Reading an antibody interface with a Post-SET domain-containing protein

The target is a Post-SET domain-containing protein from an Actinomycetes bacterium, and the binder is an antibody Fv.

Target sequence: MTGRDEKPKPAERDLLSEVNAHVHAAARRFQGVEPEPDHWEFTCECGAPDCREAVSLTLAEYEAQRAAGQPVVAPGHRRHA

Starting design: VH: EVQLVESGGGLVQPGGSLRLSCAASGFPLEVYLIHWVRQAPGKGLEWVARIDTFFGDTRYADSVKGRFTISADTSKNTAYLQMNSLRAEDTAVYYCSRSALVGDGVFRVWGQGTLVTVSS VL: DIQMTQSPSSLSASVGDRVTITCRASQDISKFLAWYQQKPGKAPKLLIYSASKLQSGVPSRFSGSRSGTDFTLTISSLQPEDFATYYCQQSYSDPLTFGQGTKVEIK

In silico complex, binder last:
Amino acid sequence: MTGRDEKPKPAERDLLSEVNAHVHAAARRFQGVEPEPDHWEFTCECGAPDCREAVSLTLAEYEAQRAAGQPVVAPGHRRHA
Amino acid sequence: EVQLVESGGGLVQPGGSLRLSCAASGFPLEVYLIHWVRQAPGKGLEWVARIDTFFGDTRYADSVKGRFTISADTSKNTAYLQMNSLRAEDTAVYYCSRSALVGDGVFRVWGQGTLVTVSS
Amino acid sequence: DIQMTQSPSSLSASVGDRVTITCRASQDISKFLAWYQQKPGKAPKLLIYSASKLQSGVPSRFSGSRSGTDFTLTISSLQPEDFATYYCQQSYSDPLTFGQGTKVEIK
Repeated sequence: MTGRDEKPKPAERDLLSEVNAHVHAAARRFQGVEPEPDHWEFTCECGAPDCREAVSLTLAEYEAQRAAGQPVVAPGHRRHA
Repeated sequence: EVQLVESGGGLVQPGGSLRLSCAASGFPLEVYLIHWVRQAPGKGLEWVARIDTFFGDTRYADSVKGRFTISADTSKNTAYLQMNSLRAEDTAVYYCSRSALVGDGVFRVWGQGTLVTVSS
Repeated sequence: DIQMTQSPSSLSASVGDRVTITCRASQDISKFLAWYQQKPGKAPKLLIYSASKLQSGVPSRFSGSRSGTDFTLTISSLQPEDFATYYCQQSYSDPLTFGQGTKVEIK
């Protein structure tokens, strides 16, 4: 956890995606096959240096974003430059 | 259903040791940072330590560095605070809390606390 | 270490009053400030994060603002259940630090 206000480089944004994949895998093991959706906190992948937003998604919502090739971002944020 | 429950507090003499537990339920602890925050009687909040099991990282407040050790056992979904060389000023209610693994450092879930009293 | 200085240390107000609590950081912390409410015998409860964002489930009478290193928690119309101690907390850098607290008493 750092207080840097420089924009993260692309490799740092790939790390954020890797963190979210870890969250998903661990949450999936914990939740198992239960159909009831629980929300999990993912990190915003927008890459802005001052963004530390958590994004609350069900596992199905996260999986849909991944399947669509879309980043997990907070409302109003986007990943691109 | 998301819960953190602290245990292990009690009365201990100066120079003694105590281990606190923070049992997590409703989520696997490896997807959050787990913190200890303490509050001396009638006083404010003081952050003590955190653990990040994904990156393998621990951090401590200067007031406890070298005396306290935070750890976690993911198979038991439990974090621990080993407190050695205890002093009167360590007397406090000890809370565990969680924050996002990579995120804003904000404590959104708290346990109810466990009291540690260090007294002769 | 970043010192967080709250003022006032205590205040008394009537139901319906507008209450303002301030917190000043000893250095720039960007927007990385949270506000907590704590009632006697209970754990703290998050009210505001990122200086001005309202946590889910918190009444809209609570708001936060930032001007440089000065941060303000406002309760627009004090209710009896708002009797509590309020803490600010910076999350800009380790070690995470809290203000010393502001006790709000209802007249």

Numbering runs sequentially along each chain. Binder residues are marked heavy or light, and unmarked residues belong to the target. All structures and changes in binding here are predictions, not measurements.

The starting design lays heavy P28, E30, V31, F54 and F55 along a helical surface running from L15 to F30, with heavy P28 also reaching strand residue W40. In the third heavy loop, heavy L101 and V102 pack on V19, and the backbones of heavy V102 and D104 hydrogen-bond to T43 and R52. The light chain meets the loop carrying D50, R52 and E53. This design is the first baseline, and each round is compared with the baseline then current.

Problem. What does heavy F27L do in the first heavy loop?

Solution. It is predicted to be tolerated, leaving the baseline unchanged. Phenylalanine only grazes F30 and W40, whereas leucine packs on P37 and W40. The binder shifts, however, and heavy D104 loses R52, which may cancel the gain.

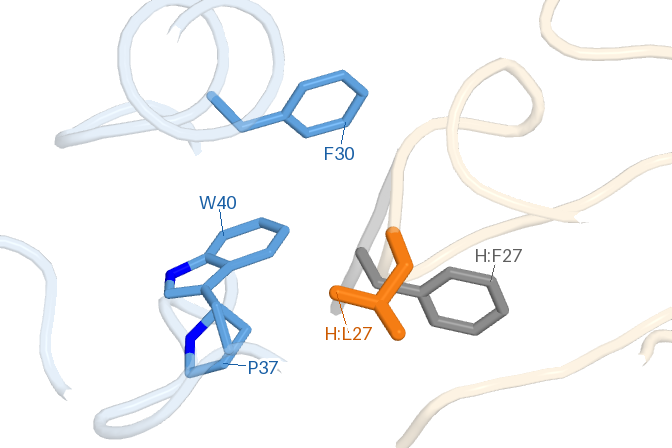
Heavy F27L beside F30, P37 and W40, with the old side chain gray, the new one orange and target residues blue. In every panel, a dashed line is a polar contact in that particular model; the discussion ignores those that don't recur across predictions.

Problem. How does heavy F27R + light F32Y + light Y92N fare?

Solution. The combination is predicted to be advantageous and becomes the baseline. Heavy R27 forms a salt bridge with D38, hydrogen-bonds to the H39 backbone and packs on W40, so both its charged tip and its long stem find partners. Light Y32 stays against R52 and adds a hydrogen bond to the D50 backbone, while light N92 keeps the backbone bond to R52. This round cannot apportion the credit.

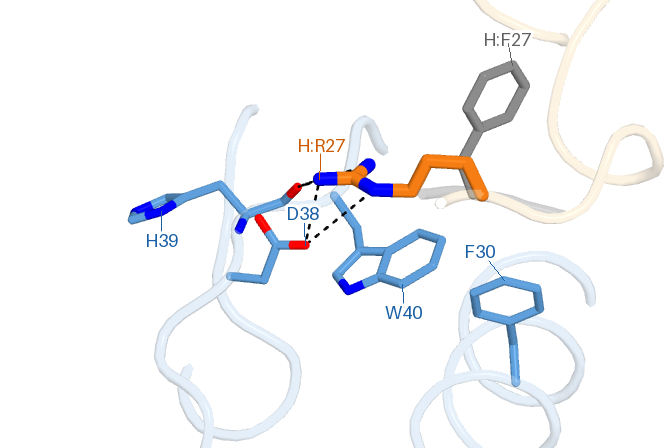
Heavy F27R with F30, D38, H39 and W40.

Problem. What follows from heavy V31Y + heavy V102Y + light S91M?

Solution. The prediction is severely damaging, with no reliable bound arrangement. Heavy V31 packs on V23 and W40, heavy V102 on R4, V19 and T43, and light S91 bonds to R52. Larger side chains may crowd these sites, but no single culprit emerges.

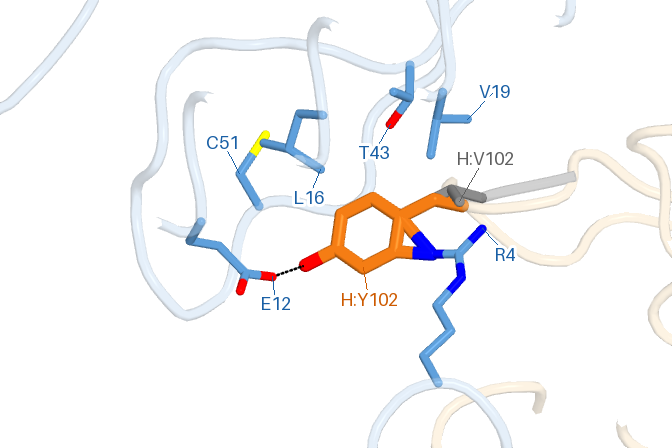
Heavy V102Y among R4, L16, V19 and T43.

Problem. What happens with heavy R27A?

Solution. This replacement is predicted to be damaging. Alanine still touches W40, but the bonds to D38 and H39 vanish and the binder shifts. Arginine's polar contacts therefore seem to matter.

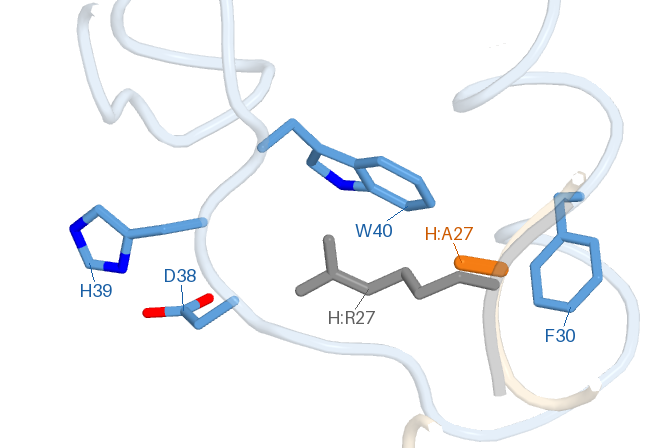
Heavy R27A near D38, H39 and W40.

Problem. What about heavy L33V + heavy F54Y + heavy G103D + light S30N?

Solution. These are predicted to be tolerated, and the baseline stands. Heavy Y54 packs on V19 and H22 as phenylalanine does, while heavy 33 and light 30 remain peripheral. Heavy D103 gains a salt bridge with R4, possibly offset by the loss of the backbone bonds from heavy V102 to T43 and heavy D104 to R52.

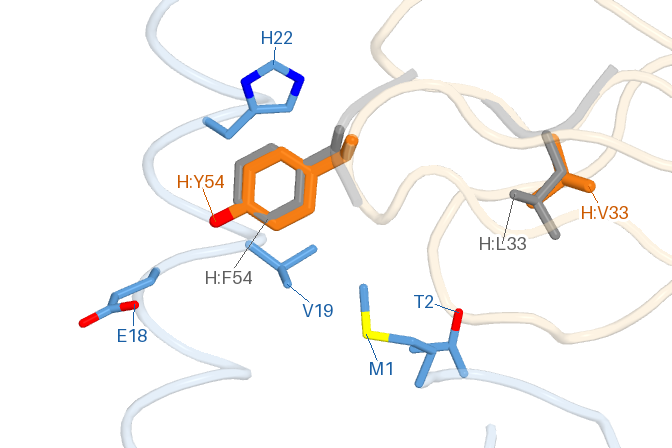
Heavy F54Y and heavy L33V with M1, V19 and H22.

Problem. How does the design respond to heavy F55V + light Y32R + light K53P + light N92V?

Solution. The set is predicted to be damaging. Heavy 55 loses L15 and V19, light 53 loses its salt bridge with E53, and light 92 lets go of R52. Light R32 also brings a positive charge close to R52, where repulsion is likely.

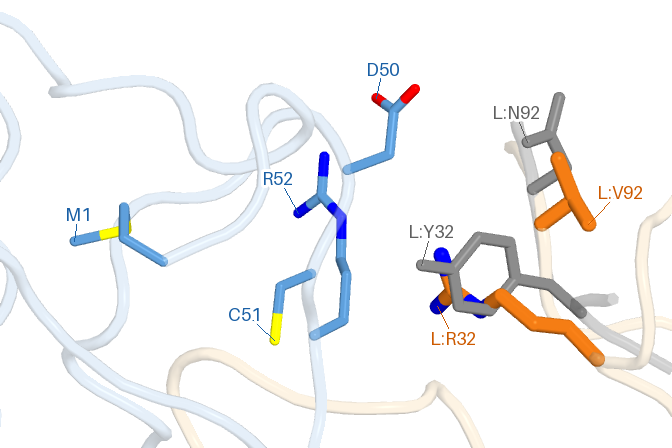
Light Y32R and light N92V near D50, C51 and R52.

Problem. What is the effect of heavy R27I?

Solution. Isoleucine is predicted to be damaging here. It gives up D38, H39 and W40 and merely brushes F30 as the binder shifts. Hydrophobic bulk apparently cannot stand in for arginine's reach and charge.

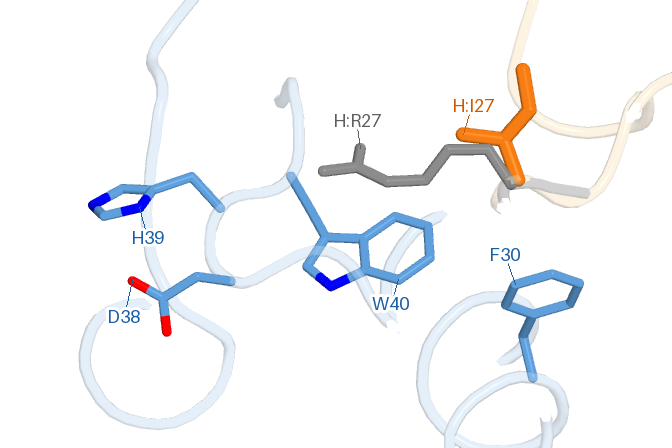
Heavy R27I beside F30, D38, H39 and W40.

Problem. Where does heavy G26F + light Y32K + light N92W lead?

Solution. Together they are predicted to be damaging. Heavy F26 only skims F30, as glycine does. Light K32 keeps the bond to D50 but no longer packs on R52, and light W92 finds no lasting partner. Light S91 also loses R52, and light K31 loses E53.

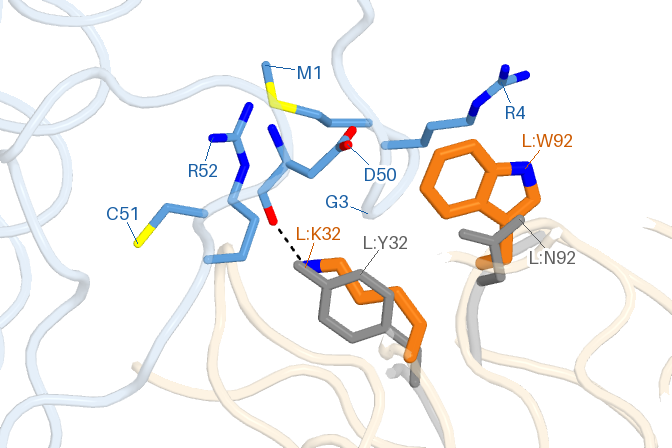
Light Y32K and light N92W near D50, C51 and R52.

Problem. What does light N92W do alone?

Solution. It is predicted to be advantageous, giving a new baseline. Tryptophan keeps the backbone bond to R52 and adds packing on D50 and R52, although the binder shifts and light S91 loses its bond. A broad ring suits arginine's flat, charged end. The previous setback thus probably involves the accompanying replacements.

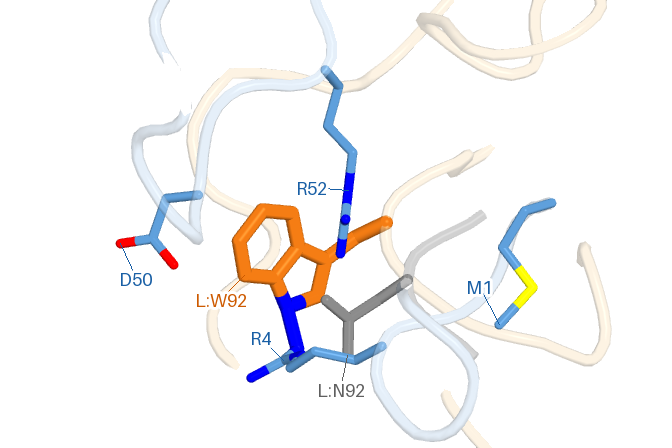
Light N92W with D50 and R52.

Problem. How does heavy P28D + heavy D104Y + heavy R108Y + light K31Q compare?

Solution. It is predicted to be highly damaging, and no dependable complex forms. The replacements disturb heavy P28's packing on A26, F30 and W40, heavy D104's backbone pairing with R52, and the salt bridges from heavy R108 to E41 and light K31 to E53. Their separate costs are unknown.

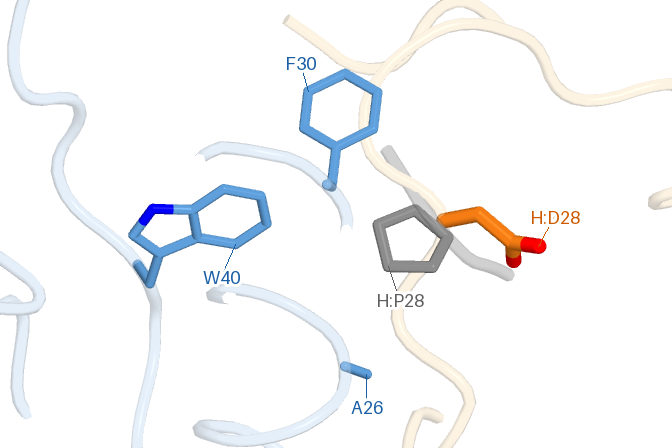
Heavy P28D beside A26, F30 and W40.

Problem. What comes of heavy F55M + heavy A100I + heavy V102M + heavy D104N?

Solution. This group is predicted to be advantageous and is carried forward as the baseline. Heavy I100 extends its packing from E41 to A54. Flexible heavy M102 reaches L15 and L16 as well as V19, keeping the backbone bond to T43. Heavy N104 adds packing and further hydrogen bonding with R52, while heavy M55 keeps L15 but drops V19. Fuller hydrophobic coverage plausibly helps, though no replacement is isolated.

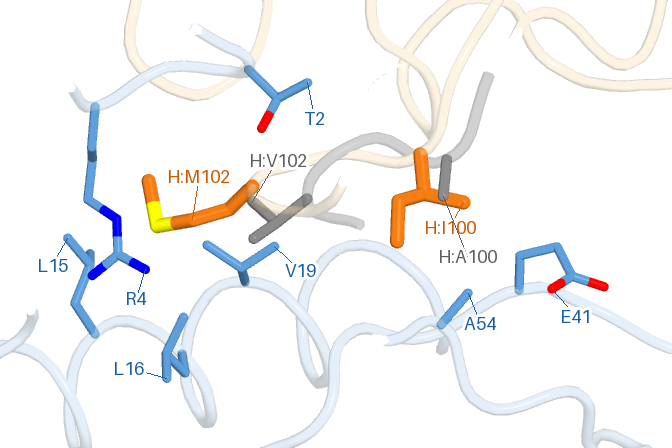
Heavy V102M and heavy A100I with L15, L16, V19, E41 and A54.

Problem. What changes with heavy F54L?

Solution. The replacement is predicted to be damaging. Leucine retains V19 and H22 but misses E18, and neighboring heavy E30 and M55 lose packing on H22 and L15. Since tyrosine is tolerated within an earlier group, an aromatic ring seems to suit this helix face.

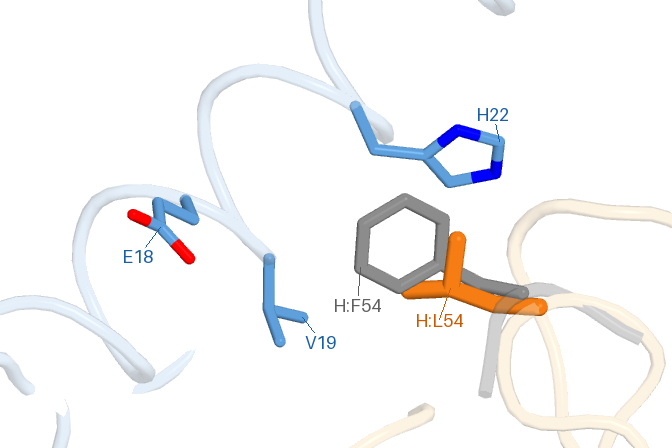
Heavy F54L against E18, V19 and H22.

Problem. What results from heavy P28E + heavy L101P + light S30G?

Solution. The predicted effect is severely damaging, leaving no trustworthy binding position. Heavy P28 packs on F30 and W40, and heavy L101 on V19, while light S30 has no regular partner. Charge on a hydrophobic patch or a proline distorting the third heavy loop could be responsible.

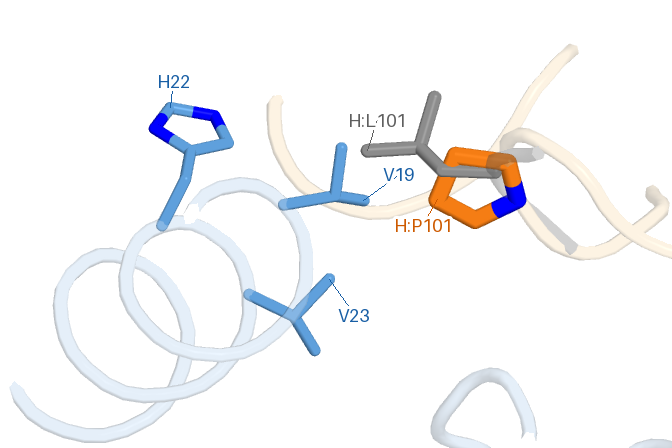
Heavy L101P near V19, H22 and V23.

Problem. How about heavy G26T + heavy F54L + heavy R59W + heavy I100V?

Solution. These are predicted to be strongly damaging. Heavy L54 again loses E18, but heavy V100 still packs on E41 and A54, and heavy 26 and 59 remain at or beyond the interface's edge. The contacts do not explain so large a drop.

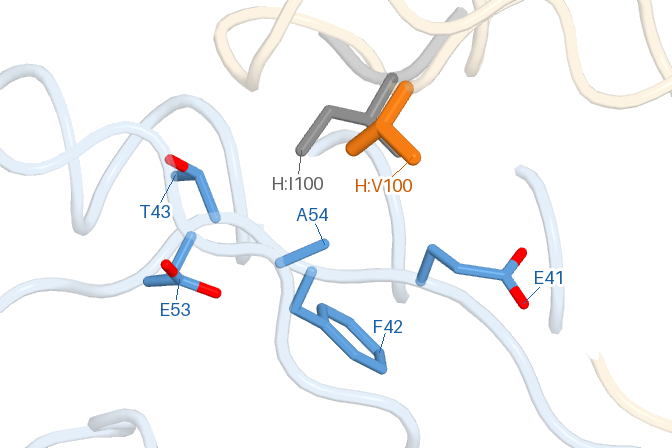
Heavy I100V with E41, T43 and A54.

Problem. What does heavy G103D do by itself?

Solution. It is predicted to be strongly damaging. Where glycine barely meets T43 and R52, aspartate makes a salt bridge with R52, but the backbone bonds from heavy M102 to T43 and heavy N104 to R52 disappear. Glycine may permit the loop shape they require. The equivalent bonds also break in the earlier, tolerated group containing this replacement, so the cost seems to depend on context.

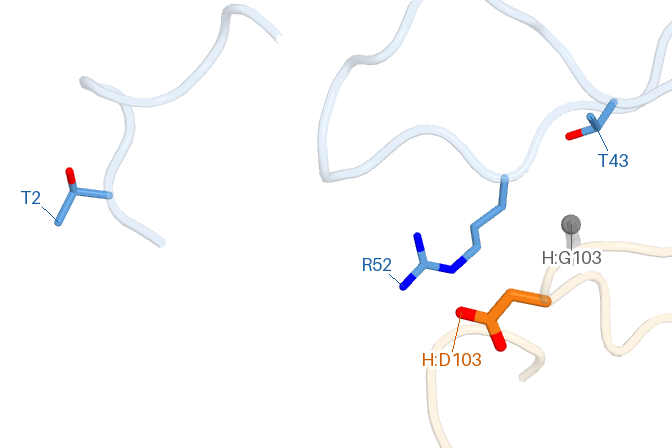
Heavy G103D between T43 and R52.

Problem. What is the outcome of heavy V31I?

Solution. Isoleucine is predicted to be tolerated, without displacing the baseline. It packs on V23 and W40 just as valine does, suggesting room for one more carbon but little reward.

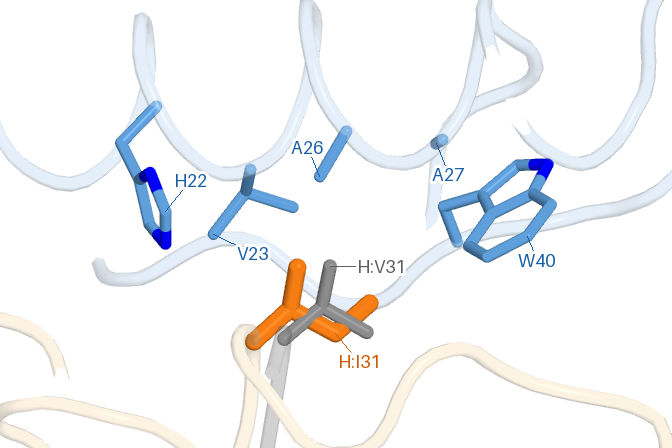
Heavy V31I beside V23 and W40.

Problem. What happens with heavy L33R + heavy S99K + heavy L101D + light S93R?

Solution. The combination is predicted to be very damaging. Heavy D101 abandons V19, the binder shifts, and heavy M102 loses L15, V19 and T43. Light R93 puts like charge near R52, while heavy R33 and K99 find no partners. Lost hydrophobic packing and repulsion probably both contribute.

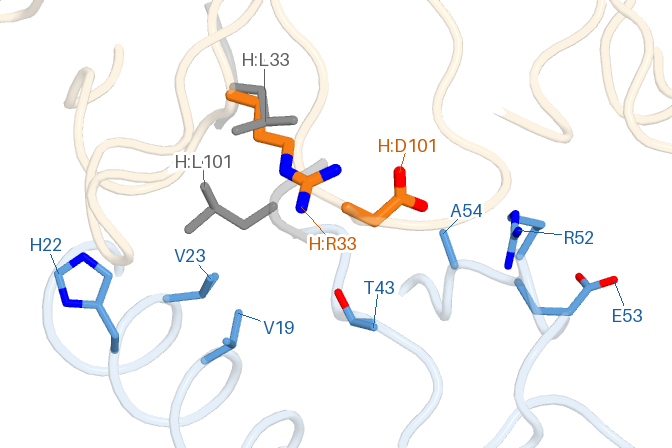
Heavy L101D and heavy L33R with V19, T43 and R52.

The best design is the baseline from round eleven, carrying heavy F27R + F55M + A100I + V102M + D104N and light F32Y + Y92W. Its modelled interface is confident, and it is predicted to be strongly advantageous over the start.

Final design: VH: EVQLVESGGGLVQPGGSLRLSCAASGRPLEVYLIHWVRQAPGKGLEWVARIDTFMGDTRYADSVKGRFTISADTSKNTAYLQMNSLRAEDTAVYYCSRSILMGNGVFRVWGQGTLVTVSS VL: DIQMTQSPSSLSASVGDRVTITCRASQDISKYLAWYQQKPGKAPKLLIYSASKLQSGVPSRFSGSRSGTDFTLTISSLQPEDFATYYCQQSWSDPLTFGQGTKVEIK

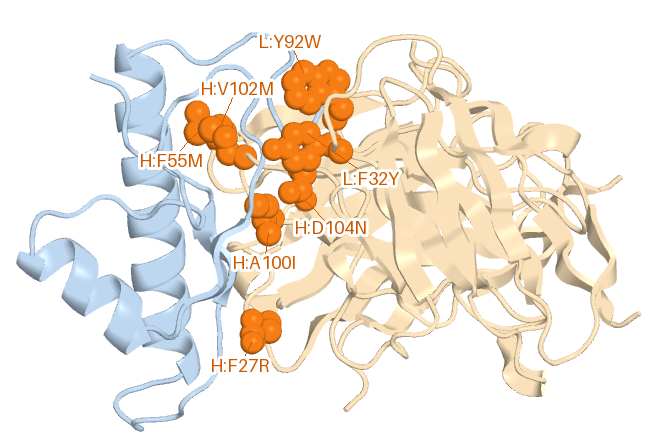
The final complex, with the target pale blue, the binder pale orange and side chains that differ from the start as orange spheres.

The predictions favor arginine at heavy 27 to engage D38, H39 and W40, an aromatic ring at heavy 54 against the helix, and tryptophan at light 92 against D50 and R52. They also favor, on evidence mostly from grouped replacements, compact nonpolar residues at heavy 28 and 31 and hydrophobic side chains at heavy 55 and 100 to 102, covering L15, L16, V19 and A54. Light Y32 and heavy N104 hold R52, while lysines at light 31 and 53 pair with E53. Keeping glycine at heavy 103 appears to protect the backbone bonds to T43 and R52. The predictions argue against acidic residues on the hydrophobic patches, extra positive charge beside R52, and salt bridges gained at the expense of those backbone bonds.